# A nanobody against a receiver domain protein, mutation by mutation

The starting design was a 120-residue nanobody that sat against a mostly helical surface, using all three CDRs and part of its framework. Its target was a cyclic-phosphate processing Receiver domain-containing protein from a marine sediment metagenome. Every structure and outcome here was predicted by a model, and none came from an experiment.

Target sequence: MLKIYLDDIRTPPDSSWLVVRSVEDFKERILSASVPISALSFDHDLGDKVPDGYDATKWFVEYAMDNEEIAQNLKIVIAHSDNTPGRENIAAYFESARAHSVFNDDLIIERSPAMLNNRASK

Starting nanobody: DVQLVESGGGLVQPGGSLRLSCAASGDIFIIAVAGWYRQAPGKQRELVATILANGSTKYADSVKGRFTISRDNAKNTVYLQMNSLRPEDTAVYYCNAVVERRDGTLTDYWGQGTLVTVSS

This is the structural model for those sequences.
């Protein structure tokens, strides 16, 4: 089972997460995955004038809408951004998609902002 | 603010058709996700159909092949075409939409519902 951590700066909480640093890399890993993807964790802000984690979220939900196996395999989404409006948009989009049966009803959606003191200067 | 208003409900014989409309007005940049739900007396509300901003759709098994969800972004309106109606389709139908407002925030809205009665 694959776990993907989208963040341009931070490292994930443990080594079980595969790190991608951009929306382009995120898409490439999703499209090329040879094993089920069970977890996604999203930052919002991925750099100046580049696609952000909300863009990645919208893309993933559209992809899952057309790819039922992708939608059925996902078990947890974490919005880990310290950007409160961005974190809320990511989580709210997944919550809406779950409510509209794009994902299983038991999909876990967490708002879990990263801690500044232990991980990165912001 | 945003308001959703459903219309098009009514009484129809089995095998008949109805078209529901859900018109959104107010502070709307785009309807990000929309759907139709229904609630029969004494039952839990259930999702009937979903449509995304890109036009992708998904349906409950009980309505596949009979119902079609669509949207008109210029009018901020979502439709449900209901064909081959059955008595089991009798319910209050609600429009739900997650709207991206002009300030970029996402907010969930519900309509007041429109009654569909399928009776011989």
């Amino acid at each position: 089972m694959l776990k993907i951590y989208l963040d341009d700066i931070r490292t994930p909480p443990d080594s079980s997460w595969l790190v991608v640093r951009s929306v382009e890399d995120f898409k490439e890993r999703i499209l090329s995955a040879s094993v089920p993807i069970s977890a996604l964790s999203f930052d919002h802000d991925l750099g100046d004038k580049v696609p952000d984690g909300y863009d990645a979220t919208k893309w993933f939900v559209e992809y899952a809408m057309d790819n039922e196996e992708i939608a059925q395999n996902l078990k947890i989404v974490i919005a880990h951004s310290d950007n409160t409006p961005g974190r809320e948009n990511i989580a709210a989009y997944f919550e809406s998609a779950r409510a509209h049966s794009v994902f299983n009803d038991d999909l876990i959606i967490e708002r879990s902002p990263a801690m500044l003191n232990n991980r990165a200067s912001k | 603010d945003v308001q959703l208003v459903e219309s098009g409900g009514g009484l129809v014989q089995p095998g008949g058709s109805l078209r529901l409309s859900c018109a959104a007005s107010g502070d709307i940049f785009i309807i990000a996700v929309a759907g139709w739900y229904r609630q029969a007396p004494g039952k839990q509300r259930e999702l009937v159909a979903t449509i995304l901003a890109n036009g992708s759709t998904k349906y409950a098994d009980s309505v596949k092949g009979r119902f079609t969800i669509s949207r008109d972004n210029a009018k901020n309106t979502v439709y449900l075409q209901m064909n081959s109606l059955r008595p089991e389709d009798t319910a209050v139908y609600y429009c739900n939409a997650v709207v991206e407002r002009r300030d970029g925030t996402l907010t969930d809205y519900w309509g007041q519902g429109t009654l569909v009665t399928v009776s011989s």

Residues were numbered sequentially along each chain, without an antibody scheme. The binder's V33, G35, L47, T50 and N96 gathered around target H100. On one side, CDR2 lay over target E62 and M65. On the other, CDR3 reached target Y54, N89, A92, Y93 and S96. This design was the first baseline, the best so far, on which a mutant was built and against which it was judged.

## G35L

The first mutant put leucine in place of G35 in CDR1, whose backbone hydrogen-bonded to target H100. It came out far behind in the prediction and could not be placed on the target with confidence. Glycine has no side chain, and there was probably no room for a bulky one so near the histidine.

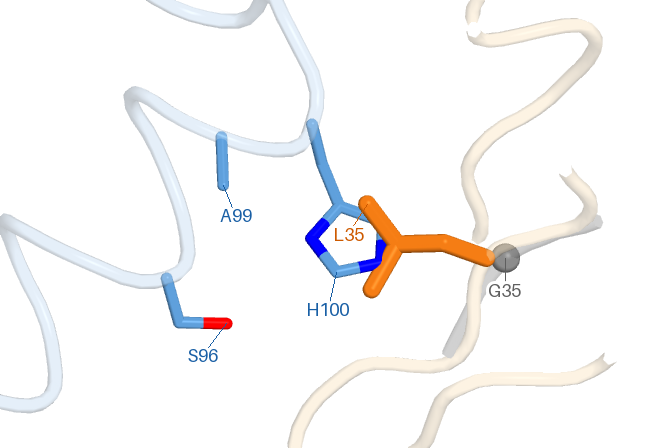
G35L laid onto the earlier pose, with the old residue in gray, the new side chain in orange, and target S96, A99 and H100 in blue. Dashes in these pictures mark polar contacts in a single prediction; only those that persist from model to model count as bonds in the text.

## N96D+T105S

In CDR3, N96 had hydrogen-bonded to target H100, while T105 only grazed target N89. The double mutant came out ahead in the prediction and became the baseline. D96 kept the hydrogen bond, and S105 stayed peripheral. A carboxylate may partner histidine better than an amide does, but neither mutation was tested alone.

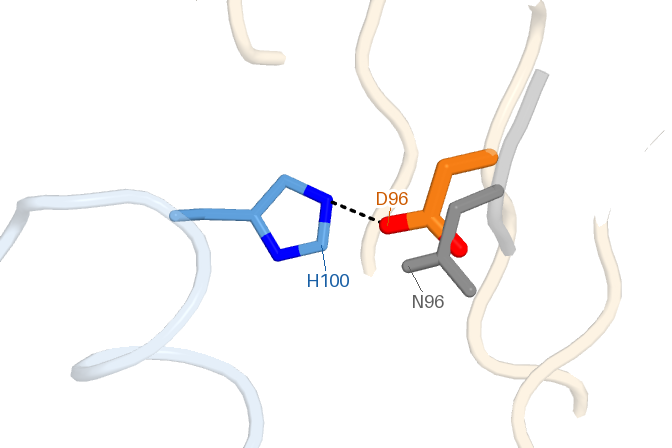
N96D beside target H100.

## S105P+L106Y

Proline replaced S105, at the fringe of target N89, and tyrosine replaced L106, which rested against target Y54, N89, A92 and Y93. The prediction put this pair far behind. No reliable pose emerged. Proline might have distorted the loop, tyrosine might have been too large, or both.

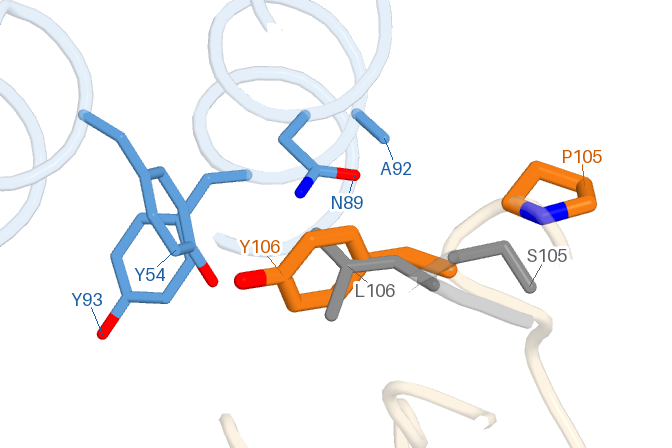
S105P+L106Y superimposed on the earlier pose, with target Y54, N89, A92 and Y93.

## L106F

Here L106 changed alone, bringing phenylalanine to the same patch of target Y54, N89, A92 and Y93. This mutant fell far behind as well, and its placement was uncertain. Since both residues are hydrophobic, the likely trouble was shape: a broad, rigid ring where a smaller branched chain had fitted.

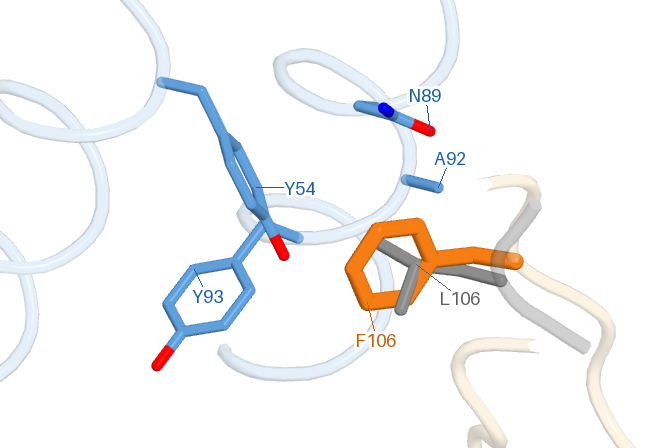
L106F with target Y54, N89, A92 and Y93.

## V33F

Back in CDR1, V33 touched target Y93 and H100. With phenylalanine there, the design came out ahead in the prediction, and the mutation was carried forward.

The ring kept those neighbors and added target V61, S96 and A97, suggesting that it filled a hollow valine had left partly empty. Elsewhere, binder S56 gained a hydrogen bond to target D66, while binder N54 lost one to target E62 and L106 drew away from target N89.

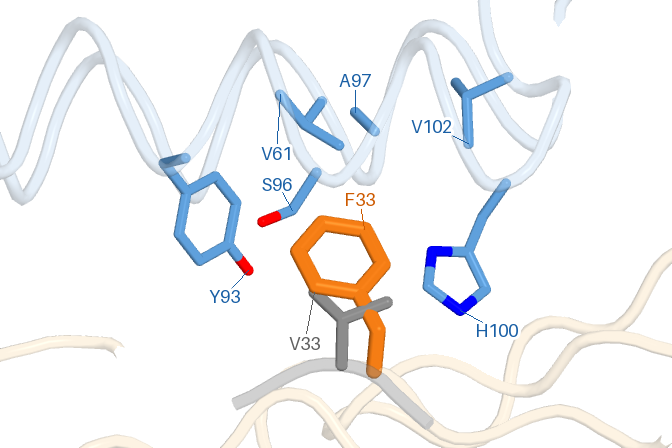
V33F among target V61, Y93, S96, A97, H100 and V102.

## F33S+L106Y

Serine replaced F33, which lay among target V61, Y93, S96, A97 and H100, and tyrosine replaced L106, now against target A92 and Y93. Together they landed far behind the baseline, with no convincing complex. Serine plausibly emptied one site while tyrosine crowded the other, though their effects could not be separated.

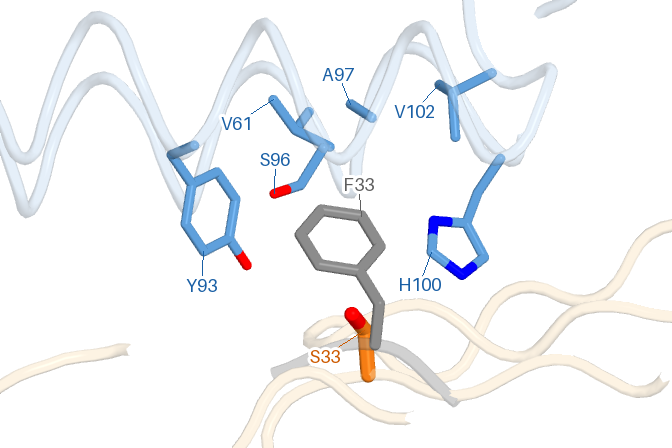
F33S laid onto the earlier pose, with target V61, Y93, S96, A97, H100 and V102.

## T50V

T50 in CDR2 leaned on target H100, and valine exchanged its hydroxyl for a methyl group. The mutant came out behind in the prediction. V50 still met the histidine, and binder Y37 now packed there too, but the bond from S56 to target D66 disappeared. With size nearly unchanged, the result hinted that the hydroxyl was useful; T50 had bonded to the H100 backbone in the starting design.

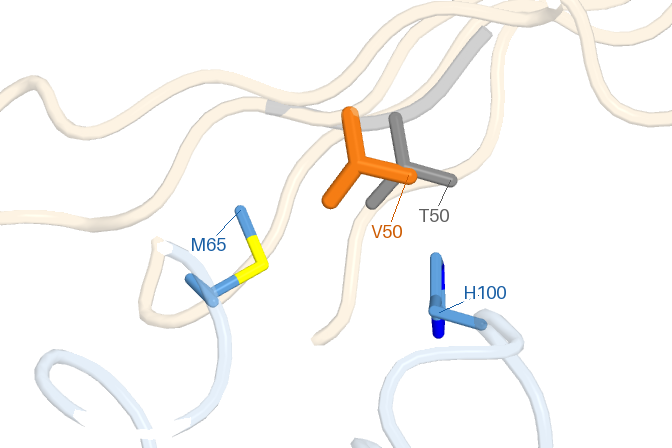
T50V next to target M65 and H100.

## N54L

Further along CDR2, leucine replaced N54, which lay against target E62. This one also finished behind. L54 kept that contact, the backbones of L54 and binder A53 bonded to E62, and A53 reached target K58. However, F33 lost target V61, S56 lost target M65, and binder E100 lost a hydrogen bond to target Y54. The local gains apparently came at the expense of the wider fit.

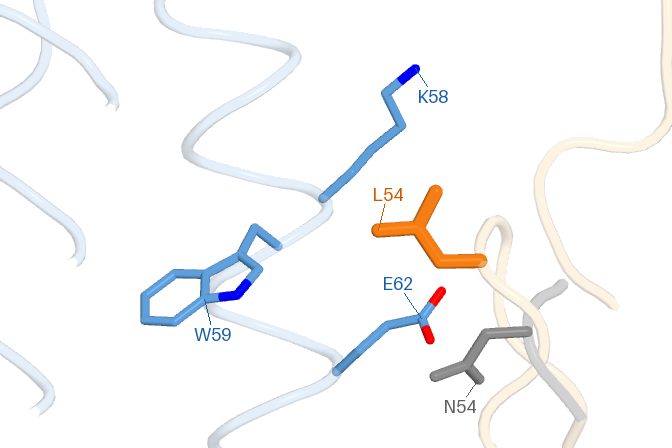
N54L with target K58, W59 and E62.

## D96N+S105R

Binder D96, hydrogen-bonded to target H100, went back to asparagine, and S105, just brushing target N89, became arginine. The two designs came out about level in the prediction, so the baseline stood. N96 made the same bond, and R105 hardly engaged the target. Unless the mutations offset each other, either polar residue served at position 96, which cautioned against crediting aspartate alone for the earlier gain.

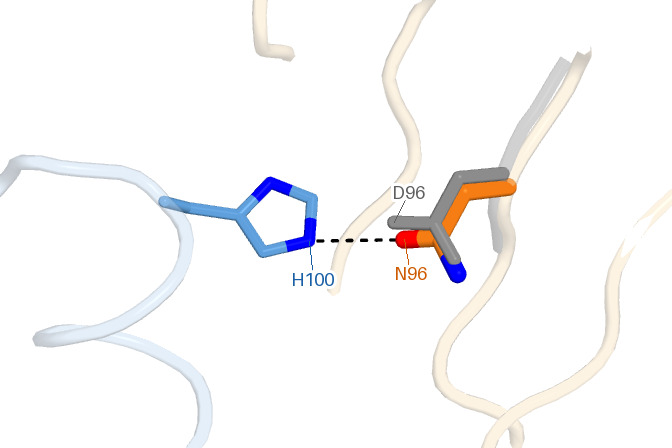
D96N beside target H100.

## L106F alongside F33

Phenylalanine was tried again at position 106, now in a baseline whose leucine contacted target A92 and Y93. It came out far behind in the prediction. This time a pose was obtained, and F106 touched those same residues. The contacts alone did not explain the loss, although an awkward fit for the ring would account for both attempts.

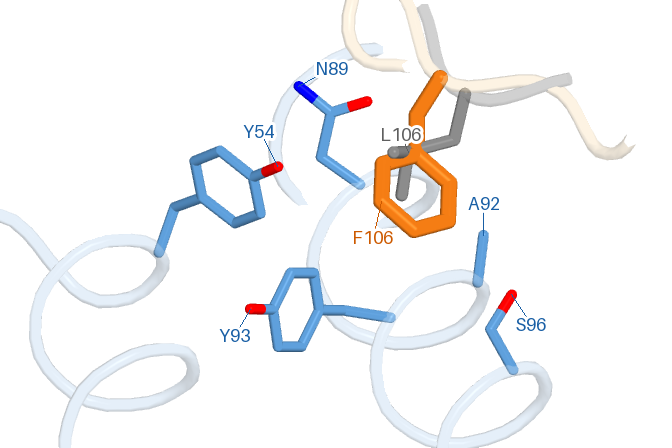
L106F with target Y54, N89, A92, Y93 and S96.

## G104T

Threonine replaced G104 in CDR3, whose backbone hydrogen-bonded to target N89. The prediction placed the mutant ahead, making it the new baseline. T104 itself only skimmed N89, but binder T50 regained its hydrogen bond to the backbone of target H100. Threonine restricts a backbone more than glycine does, so it may have steadied the loop and the way the nanobody sat.

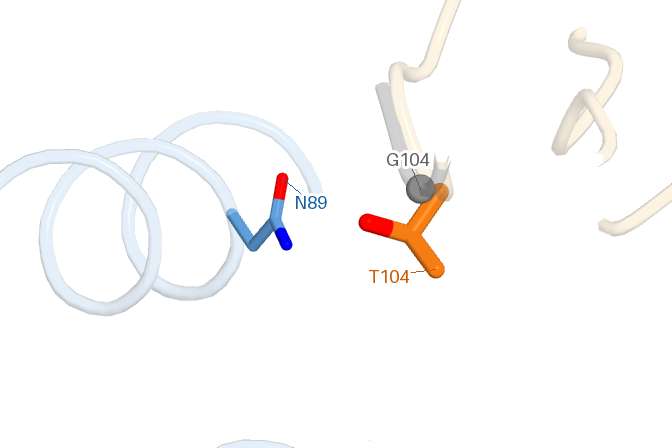
G104T near target N89.

## D96L

Binder D96, the hydrogen-bonding partner of target H100, next became leucine, similar in outline but nonpolar. That left the design far behind in the prediction. L96 and binder Y37 packed against the histidine, but the bond from position 96 was gone, as was the one from T50. Nonpolar contact seemed a poor substitute for a polar partner.

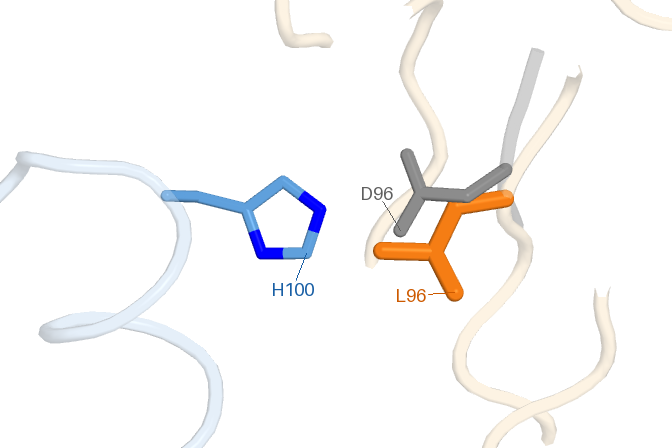
D96L beside target H100.

## T50G

By now T50 touched target M65 and H100 and bonded to the H100 backbone. Cut down to glycine, it gave a mutant that trailed far behind and had no dependable pose. Valine had been less costly, which suggested that both the bulk and the hydroxyl of threonine contributed. Glycine may also have loosened the binder's strand.

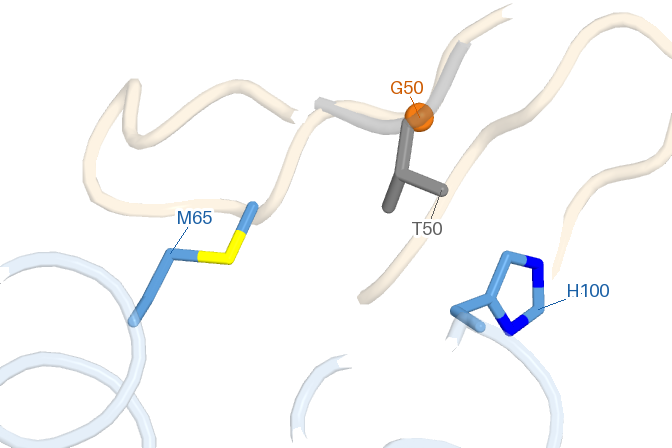
T50G superimposed on the earlier pose, with target M65 and H100.

## D96V

Valine offered a shorter, branched replacement for D96 and its hydrogen bond to target H100. In the prediction it came out far behind. V96 and binder Y37 touched the histidine, while L47 and T50 stopped packing against it. As with leucine, the likely fault was a polar ring nitrogen left without its partner.

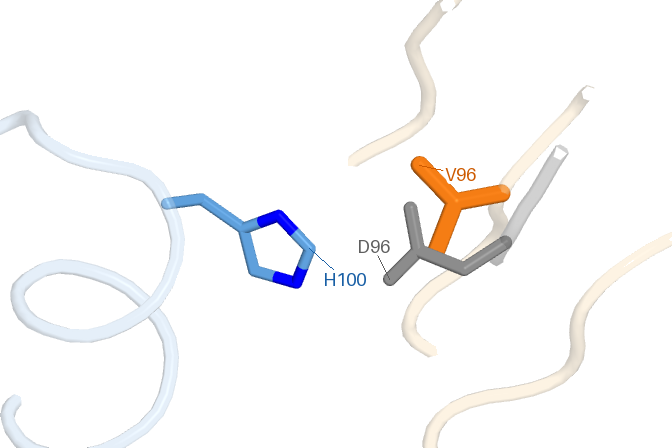
D96V beside target H100.

## R101F

Binder R101 in CDR3, which had no lasting contact with the target, became phenylalanine. This mutant came out ahead in the prediction and took over as the baseline.

F101 made no steady contact either. Its neighbor, binder E100, left target Y54 and formed a salt bridge with target K58. Removing the adjacent positive charge may have freed the glutamate to pair with that lysine, though the evidence was indirect.

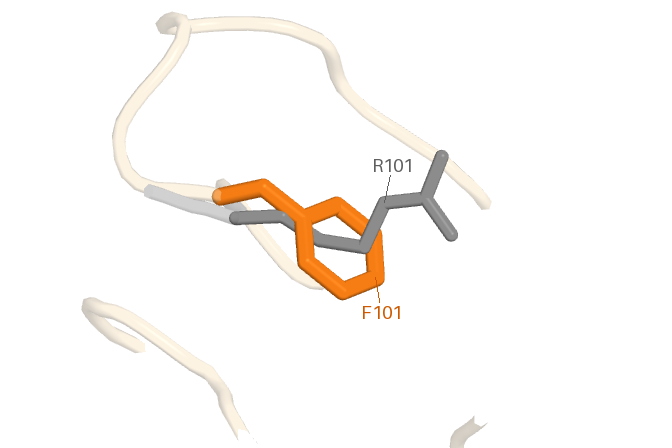
R101F, with no target residue near enough to be drawn.

## F33M

Flexible methionine replaced the F33 ring amid target V61, Y93, S96, A97 and H100. The change put the design behind the baseline. M33 held all of those contacts except V61, which binder L52 picked up. The bond from S56 to target D66 and the new salt bridge were both lost. Methionine probably filled the hollow less snugly than a flat ring.

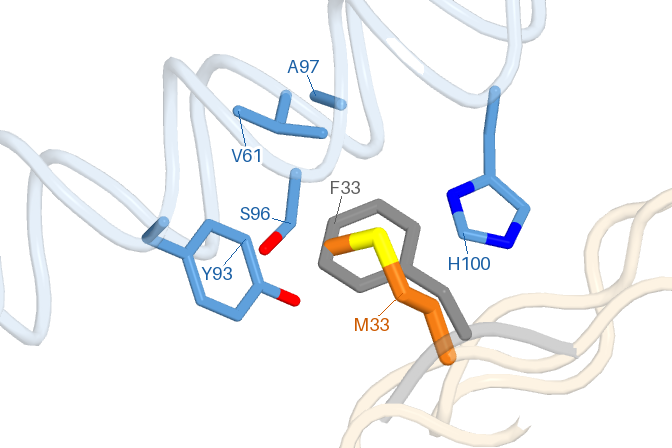
F33M among target V61, Y93, S96, A97 and H100.

## S56N+L106R

Asparagine replaced S56, which touched target M65 and bonded to D66, and arginine replaced L106 against target A92 and Y93. The pair came out far behind in the prediction, and the model settled on no trustworthy arrangement. A long, charged side chain on a nonpolar patch was a reasonable suspect, but S56N could have contributed.

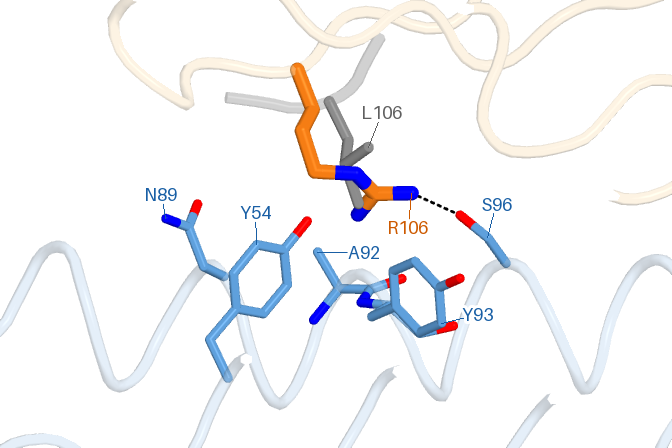
L106R with target Y54, N89, A92, Y93 and S96.

## F33Y

Tyrosine added a hydroxyl to the tip of F33, in its seat among target V61, Y93, S96, A97 and H100. That small addition sent the mutant far behind, and it could not be positioned reliably. The hollow presumably lacked either the room or a hydrogen-bonding partner for the hydroxyl.

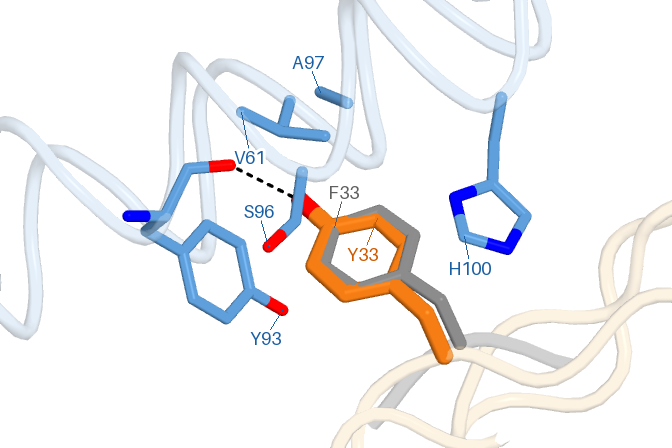
F33Y among target V61, Y93, S96, A97 and H100.

## V33F+N96D+R101F+G104T+T105S

The best design overall carried these five mutations. It came out far ahead of the starting nanobody in the prediction, with a confidently modelled interface.

Final nanobody: DVQLVESGGGLVQPGGSLRLSCAASGDIFIIAFAGWYRQAPGKQRELVATILANGSTKYADSVKGRFTISRDNAKNTVYLQMNSLRPEDTAVYYCDAVVEFRDTSLTDYWGQGTLVTVSS

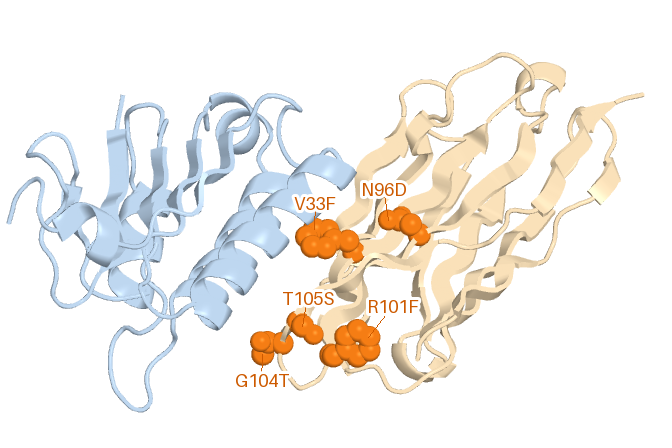
The whole final complex, with the target in pale blue, the binder in pale orange, and side chains that differ from the start as orange spheres.

So what did this target want from a binder? The predictions favored a close, partly polar fit around target H100. On the binder, that meant glycine at 35, threonine at 50, and a hydrogen-bonding residue at 96, either aspartate or apparently asparagine. They also favored hydrophobic side chains of particular shapes: phenylalanine at 33, reaching target V61, Y93 and A97, and leucine at 106, against target A92 and Y93.

Around that core, the favored design laid CDR2 across target E62 and M65, with hydrogen bonds from S56 to target D66 and from binder K58 to the backbone of target S101. In CDR3, E100 paired with target K58, and T104 bonded to target N89 in the final model. Phenylalanine was preferred to arginine at binder position 101 despite making no steady contact, and position 105 seemed tolerant of different polar residues.

The predictions argued most strongly against bulk at 35, glycine at 50, nonpolar residues at 96, tyrosine at 33 and an aromatic ring at 106. Methionine at 33, valine at 50 and leucine at 54 carried smaller but clear costs. Serine at 33, asparagine at 56, proline at 105 and arginine at 106 remained suspects, having appeared only in double mutants that came out far behind.